# Reworking a minibinder against a GIY-YIG nuclease family protein

The target was a GIY-YIG nuclease family protein from an unclassified Richelia. The site spanned its N-terminal segment, nearby strands and one face of a helix, and the binder was a 79-residue miniprotein with three helices. All structures and binding outcomes here were computed, not measured.

Target sequence: MNYYNIDPLELPSLPLTERSQLPRQPCVYFVLTDKSVLYIGRTVNLRDRWLGHHRWEQLKELNESVRVAWFECSEHHLLIEIETALINHFEPLLNGSELPFKKPRTTVTFEPEDYEELQRWAEEEFRSVPQLILAIVKRALIERRERKQREDNQ

Starting binder: KSRLERLFERLESLLRKLFGRRRVSEEEEREMKRTFREFIREFRRSSSSSSSRSSSRLLFGALILYQKFQEFVRRRRRQ

Co-folded model of the target and the binder:
């Protein structure tokens, strides 16, 4: 069943690309695509929220069809109750977790022999290969920071 | 009729009373707000047991009714 066959676009809305035109008002807001409610939030000033919001940087990489719809309400307690009701009802994908781009990711390529060695090493430690790589890199970063700290204290 | 539907009809009735009028009393504002809060609470209560397309549509309808009410109040206060 698609919960999205109700129309949040009966509320006022704008494309995210026009976020400078959002109202400077307290609101509950929806981040929408054609098919789904991605995120529901509340704010004391919708325009300020979206002009400086780091999620905007991540969302604009998705698709130009993203819109923000909103419900203005000056009463803070009502905004909280409305936000809660809407999140519980829609269970938007992004409200229960961080956006997919919050942690940086990168791709590394290995010579086949090196990758086979990493696989064996990961098995010895009961880890996946990505878990092992992260552990190795974290140790290297800690050592580097400690070395720099000693140099700065000298 | 469900309690949610009765609360929705009460919101609609309160907004409809404003048709053609120039003012909203403080009592009418308080009643609209109280009714809307009751609607939101009842919506949350009923959502946990079952959810339907008609309940979702009532929720958005209630939001729109309350937004129109707030706009009406703002305009009258500035005049």
């Amino acid at each position: 069943m698609n919960y999205y066959n109700i129309d949040p676009l009966e509320l006022p809305s704008l494309p995210l690309t026009e976020r400078s035109q959002l109202p400077r008002q307290p609101c509950v807001y929806f981040v929408l695509t054609d098919k789904s409610v991605l995120y529901i939030g509340r704010t004391v000033n919708l325009r300020d929220r979206w002009l400086g919001h780091h999620r905007w940087e991540q969302l604009k990489e998705l698709n130009e069809s993203v819109r923000v719809a909103w419900f203005e309400c000056s009463e803070h307690h009502l905004l909280i109750e409305i936000e809660t009701a809407l999140i519980n009802h829609f269970e938007p994908l992004l409200n229960g977790s961080e956006l997919p781009f919050k942690k940086p990711r990168t791709t590394v390529t290995f010579e086949p022999e090196d990758y086979e060695e990493l696989q064996r090493w990961a098995e010895e430690e009961f880890r996946s290969v990505p878990q092992l790589i992260l552990a190795i890199v974290k140790r290297a970063l800690i050592e580097r920071r400690e070395r720099k700290q000693r140099e700065d204290n000298q | 009729k469900s309690r949610l539907e009765r609360l929705f009809e009460r919101l609609e009735s309160l907004l409809r009373k404003l048709f053609g009028r120039r003012r909203v009393s403080e009592e009418e504002e308080r009643e609209m707000k109280r009714t809307f809060r009751e609607f939101i609470r009842e919506f949350r209560r009923s959502s946990s047991s079952s959810s339907s397309r008609s309940s979702s549509r009532l929720l958005f309808g209630a939001l729109i009714l309350y937004q129109k009410f707030q706009e009406f109040v703002r305009r009258r206060r500035r005049q």

## Around the target's helix and N-terminal segment

The first mutant, I40F with Q70I, was compared with the starting design, and its predicted binding was worse. On binder helix 2, Phe40 met the same target residues as isoleucine had, Glu81 and Ile82. On helix 3, Ile70 rested against target Glu72 but could not make glutamine's hydrogen bond to its backbone. Either the extra bulk or the lost bond may have been responsible.

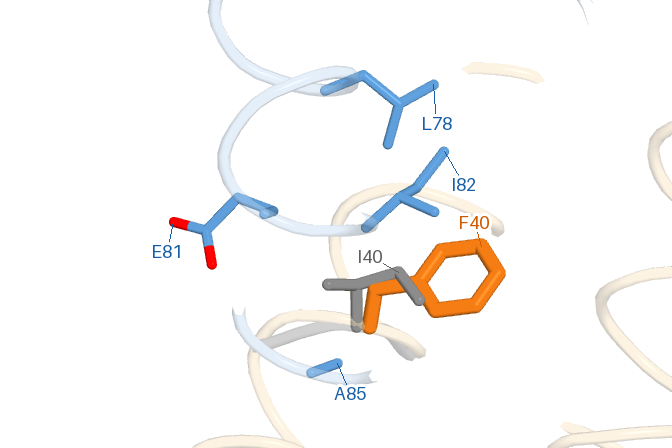
I40F near target Leu78, Glu81, Ile82 and Ala85, with the old side chain overlaid in gray, the new one in orange and target residues in blue. Here and below, any dashes link polar atoms that lie close in one sampled model; the description keeps to bonds found in a majority of the models.

S56Q, set against the starting design, was predicted to be a stronger binder. On helix 3, Ser56 had touched target Ile6 and hydrogen-bonded to His89. Glutamine lay against target His89 and Phe90 and bonded to the backbone of Glu125, so its longer reach probably helped. The mutation was kept.

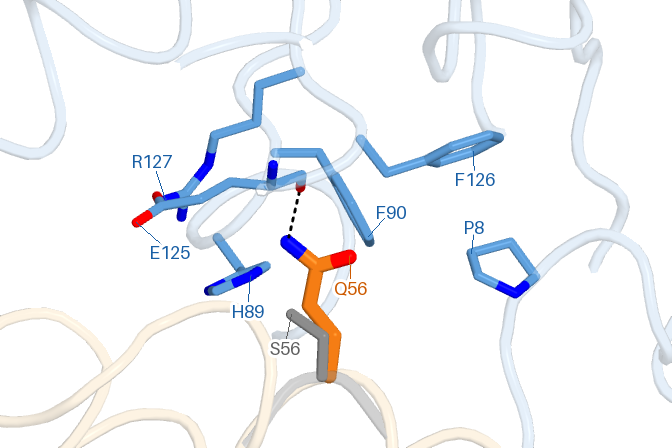
S56Q, old binder overlaid, near target His89, Phe90 and Glu125.

In modelled binding, K33D with R57Q was a large step backward from the best design so far. Binder Lys33 had formed a salt bridge with target Glu75, and Arg57 had touched target Asn5. The mutant could not be placed reliably, so repulsion between Asp33 and that glutamate was only a plausible guess.

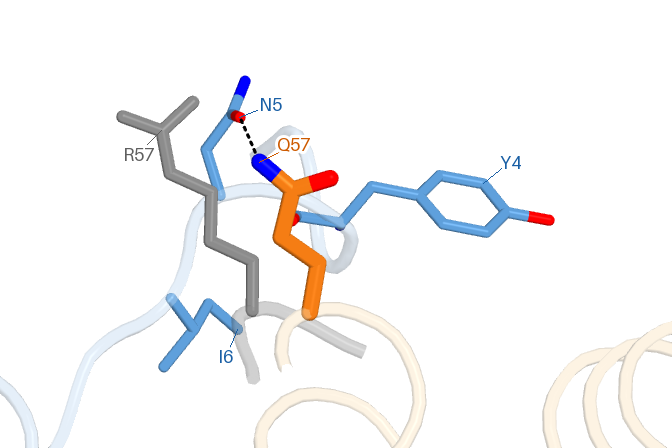
R57Q beside target Tyr4, Asn5 and Ile6.

E9L with F36P was judged much worse in predicted binding. Binder Phe36 had covered target Phe71, Leu78 and Ile82, whereas proline reached only Leu78 and may also have distorted helix 2. On helix 1, Leu9 merely grazed target Tyr4.

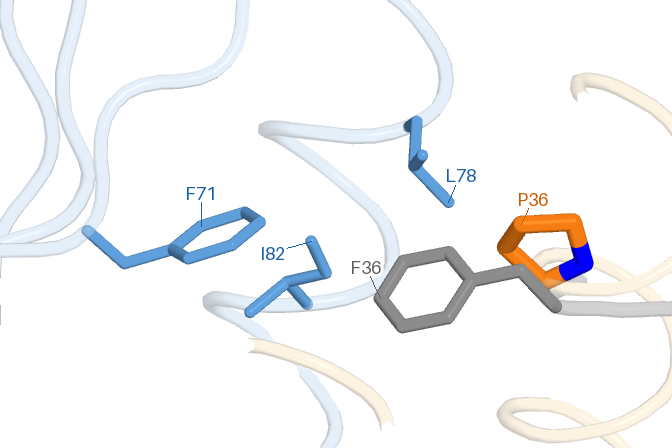
F36P facing target Phe71, Leu78 and Ile82.

The S52F and R57Q mutant was computed to bind more strongly, and both mutations were carried forward. Binder Ser52 had only brushed target His89, while the larger Phe52 reached Glu125 and Ala135. Binder Gln57 added a hydrogen bond to target Asn5. Its presence in an improved design also made K33D the likelier cause of the earlier loss.

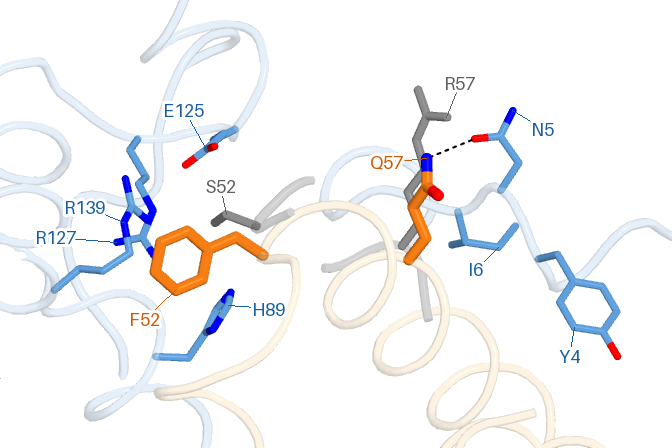
S52F and R57Q with target Asn5, His89, Glu125 and Arg127.

## The hydrophobic patch and its borders

For predicted binding, R44K with L65Y was a step backward. Binder position 44 shifted from target Thr84 to Ala85, and Tyr65 lost leucine's contact with target Tyr3. Binder Phe8 and Leu58 also left target Tyr4, suggesting a looser hold on the N-terminal segment, although neither mutation was isolated.

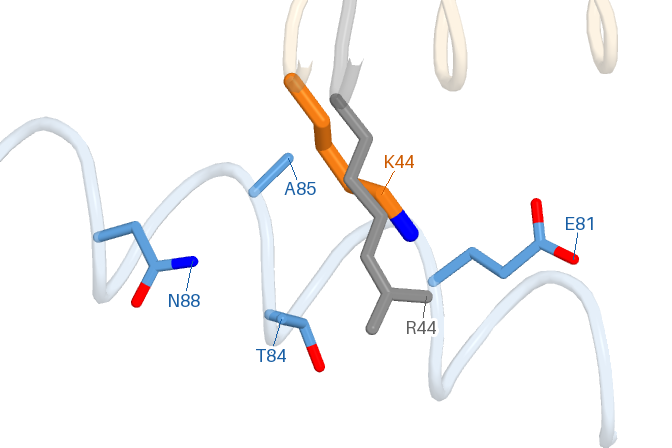
R44K near target Glu81, Thr84, Ala85 and Asn88.

F8V with L63H was weighed against the best design so far, and its computed binding was far worse. Binder Phe8 had rested on target Tyr3 and Tyr4, and Leu63 on target Phe71. No trustworthy pose emerged. Removing an aromatic ring or putting polar histidine against a greasy surface could each have been costly.

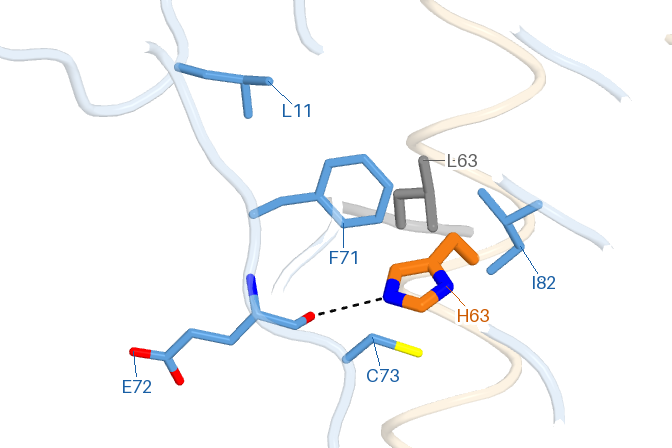
L63H with target Leu11, Phe71 and Ile82.

L59M with L63M gave a stronger predicted binder, which became the best design so far. On helix 3, Met59 kept leucine's contact with target Leu86, while Met63 spread from target Phe71 to Phe30 and Leu86 as well. Long, flexible methionine probably fitted this hydrophobic patch better, though the gain belonged to the pair.

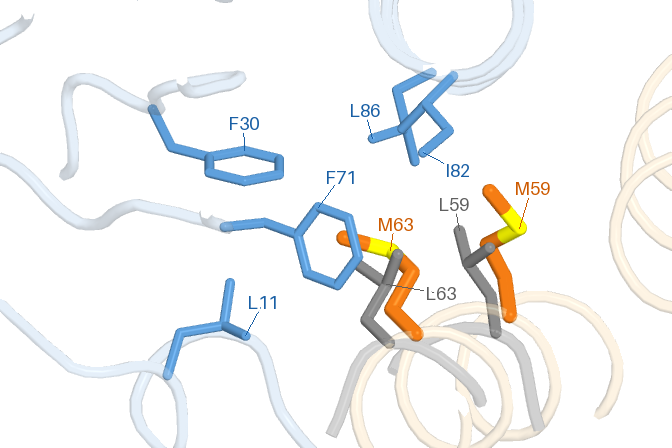
L59M and L63M among target Phe30, Phe71, Ile82 and Leu86.

F60V was a step down in expected binding. Binder Phe60 had spanned target Ile6, Pro8, Leu11, Phe30 and Phe90. Valine kept the N-terminal contacts and added Asp7 but lost both aromatic partners, apparently being too short to bridge the patch.

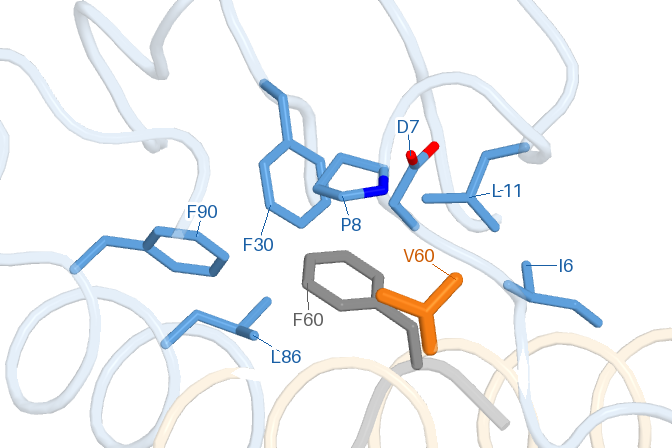
F60V among target Ile6, Pro8, Leu11, Phe30 and Phe90.

S55R with F60V was compared with the best design so far, and its modelled binding was much worse. Binder Val60 again missed target Phe30 and Phe90, and this time Leu11 too. Arg55, replacing a serine with no lasting contact, only skimmed target His89.

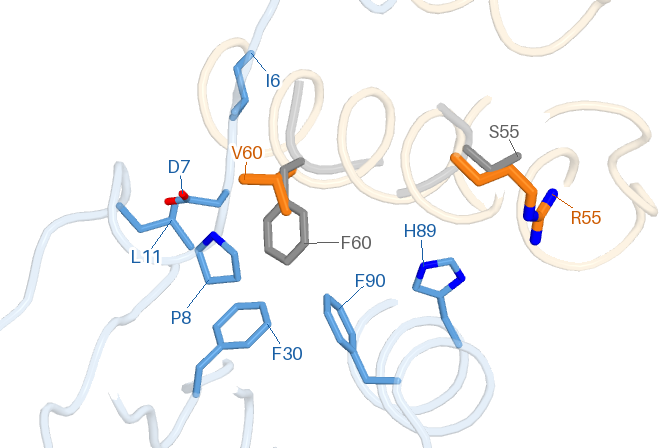
S55R and F60V with target Ile6, Pro8, Phe30, His89 and Phe90.

S55R alone was predicted to be a roughly equivalent binder and was not kept. The arginine again made only glancing contact with target His89. This pointed to F60V as the main liability in the pair, though the contacts did not clearly explain why the combination fell so far.

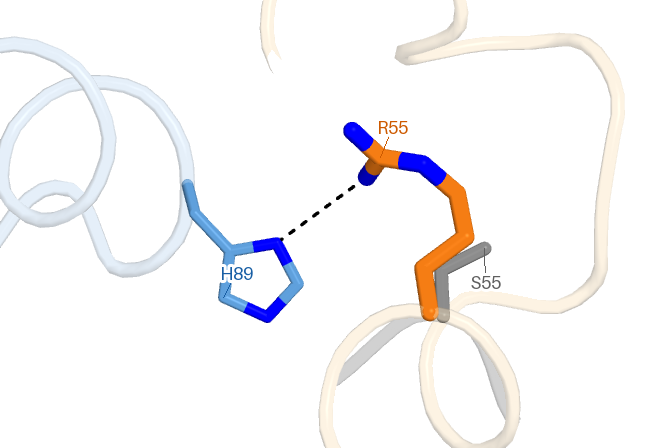
S55R beside target His89.

In computed binding, S46E with L65A was a setback. Binder loop position 46 had no stable target contact before or after, while Ala65 gave up target Tyr3. Both a larger and a smaller replacement had now lost that contact, suggesting leucine fitted best, although each came with a second mutation.

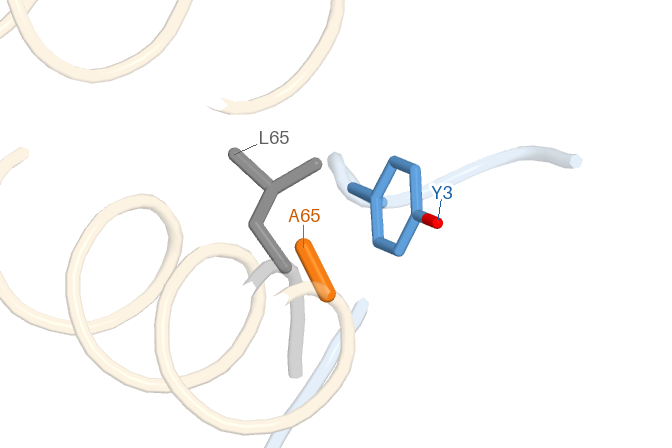
L65A beside target Tyr3.

## Along the target's helix, from Leu78 to His89

F36R with Y66V was judged far worse in predicted binding. Binder Phe36 had lain against target Leu78 and Ile82, while Tyr66 had touched Leu78 and hydrogen-bonded to target Glu75. The mutant had no dependable pose, but trading two rings for a charge and a short side chain presumably left this nonpolar surface poorly covered.

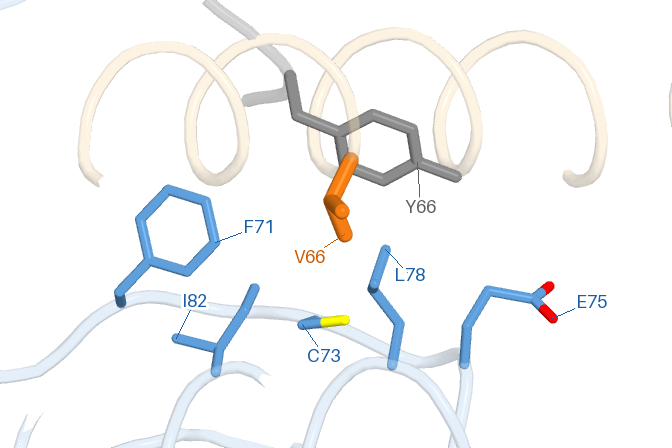
Y66V near target Phe71, Glu75, Leu78 and Ile82.

The E9F and F43M mutant was modelled as a much weaker binder. Binder position 9 still only grazed target Tyr4. Phe43 had sat against target Ala85 and His89, whereas methionine just brushed Ala85 and Leu86. A hydrogen bond that binder Gln56 had by then formed with His89 also vanished. Losing the ring at 43 seemed the likelier cause.

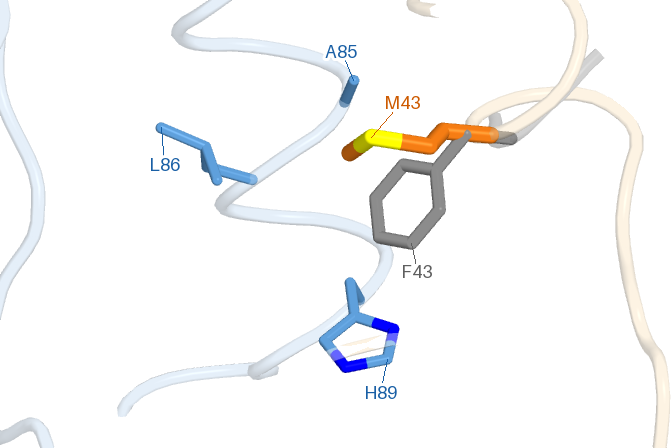
F43M facing target Ala85, Leu86 and His89.

F52S was neither a gain nor a loss in predicted binding, so Phe52 stayed. The binder's ring had contacted target His89, Glu125 and Arg127, while serine hydrogen-bonded to Glu125. That bond may have compensated, or R57Q may have supplied much of the earlier joint gain.

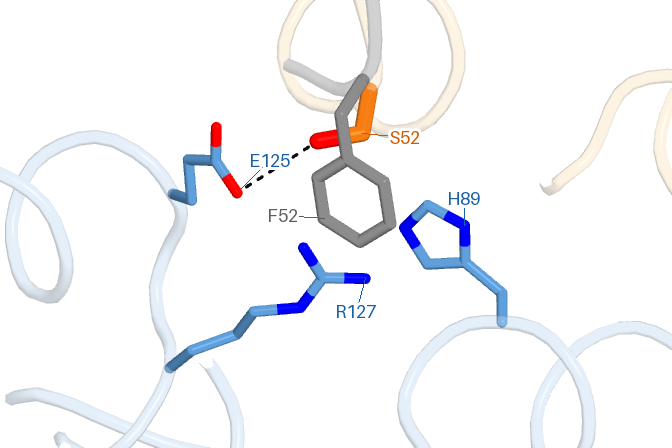
F52S near target His89, Glu125 and Arg127.

S54T with S55R was set against the best design so far, and its computed binding was about the same. Binder position 54 remained without a steady partner. Arg55 now hydrogen-bonded to target His89, but such a bond may gain little where water competes for it. Neither mutation was adopted.

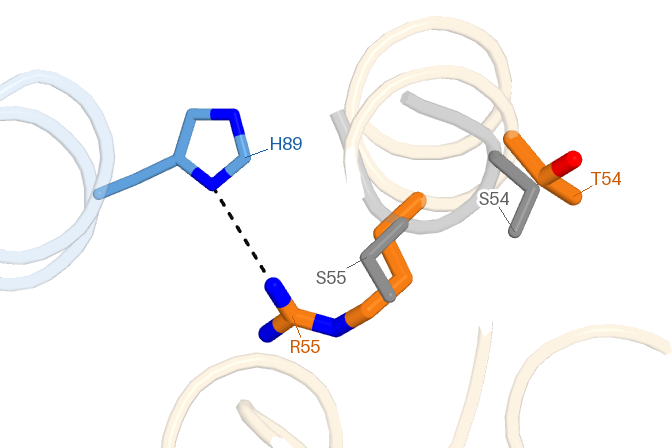
S54T and S55R with target His89.

## The interface as a whole

The best design overall carried S52F, S56Q, R57Q, L59M and L63M, all on helix 3, and was predicted to bind far better than the start, with a confidently modelled interface.

Final binder: KSRLERLFERLESLLRKLFGRRRVSEEEEREMKRTFREFIREFRRSSSSSSFRSSQQLMFGAMILYQKFQEFVRRRRRQ

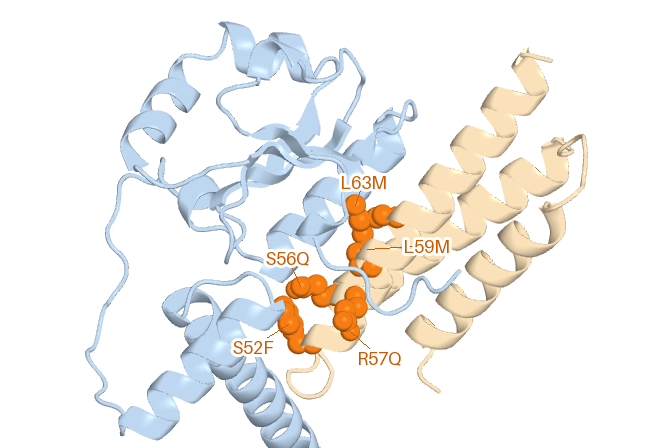
The final complex, with the target pale blue, the binder pale orange and the mutated side chains as orange spheres.

The predictions favored broad hydrophobic coverage. The clearest case was a large aromatic at binder position 60, reaching target Phe30 and Phe90. Paired mutations supported methionines at 59 and 63 over target Phe30, Phe71 and Leu86, rings at 36, 43 and 66 along the target's helix, and Phe8 and Leu65 against target Tyr3.

Around that core, they favored glutamine at binder position 56 near target His89 and, less certainly, glutamine at 57 near target Asn5 and lysine at 33 opposite target Glu75. Binder positions 52, 54 and 55 tolerated the alternatives tried. The predictions argued against shrinking the core aromatics, putting polar or charged groups on the hydrophobic patch, placing proline in helix 2, or facing target Glu75 with another acid.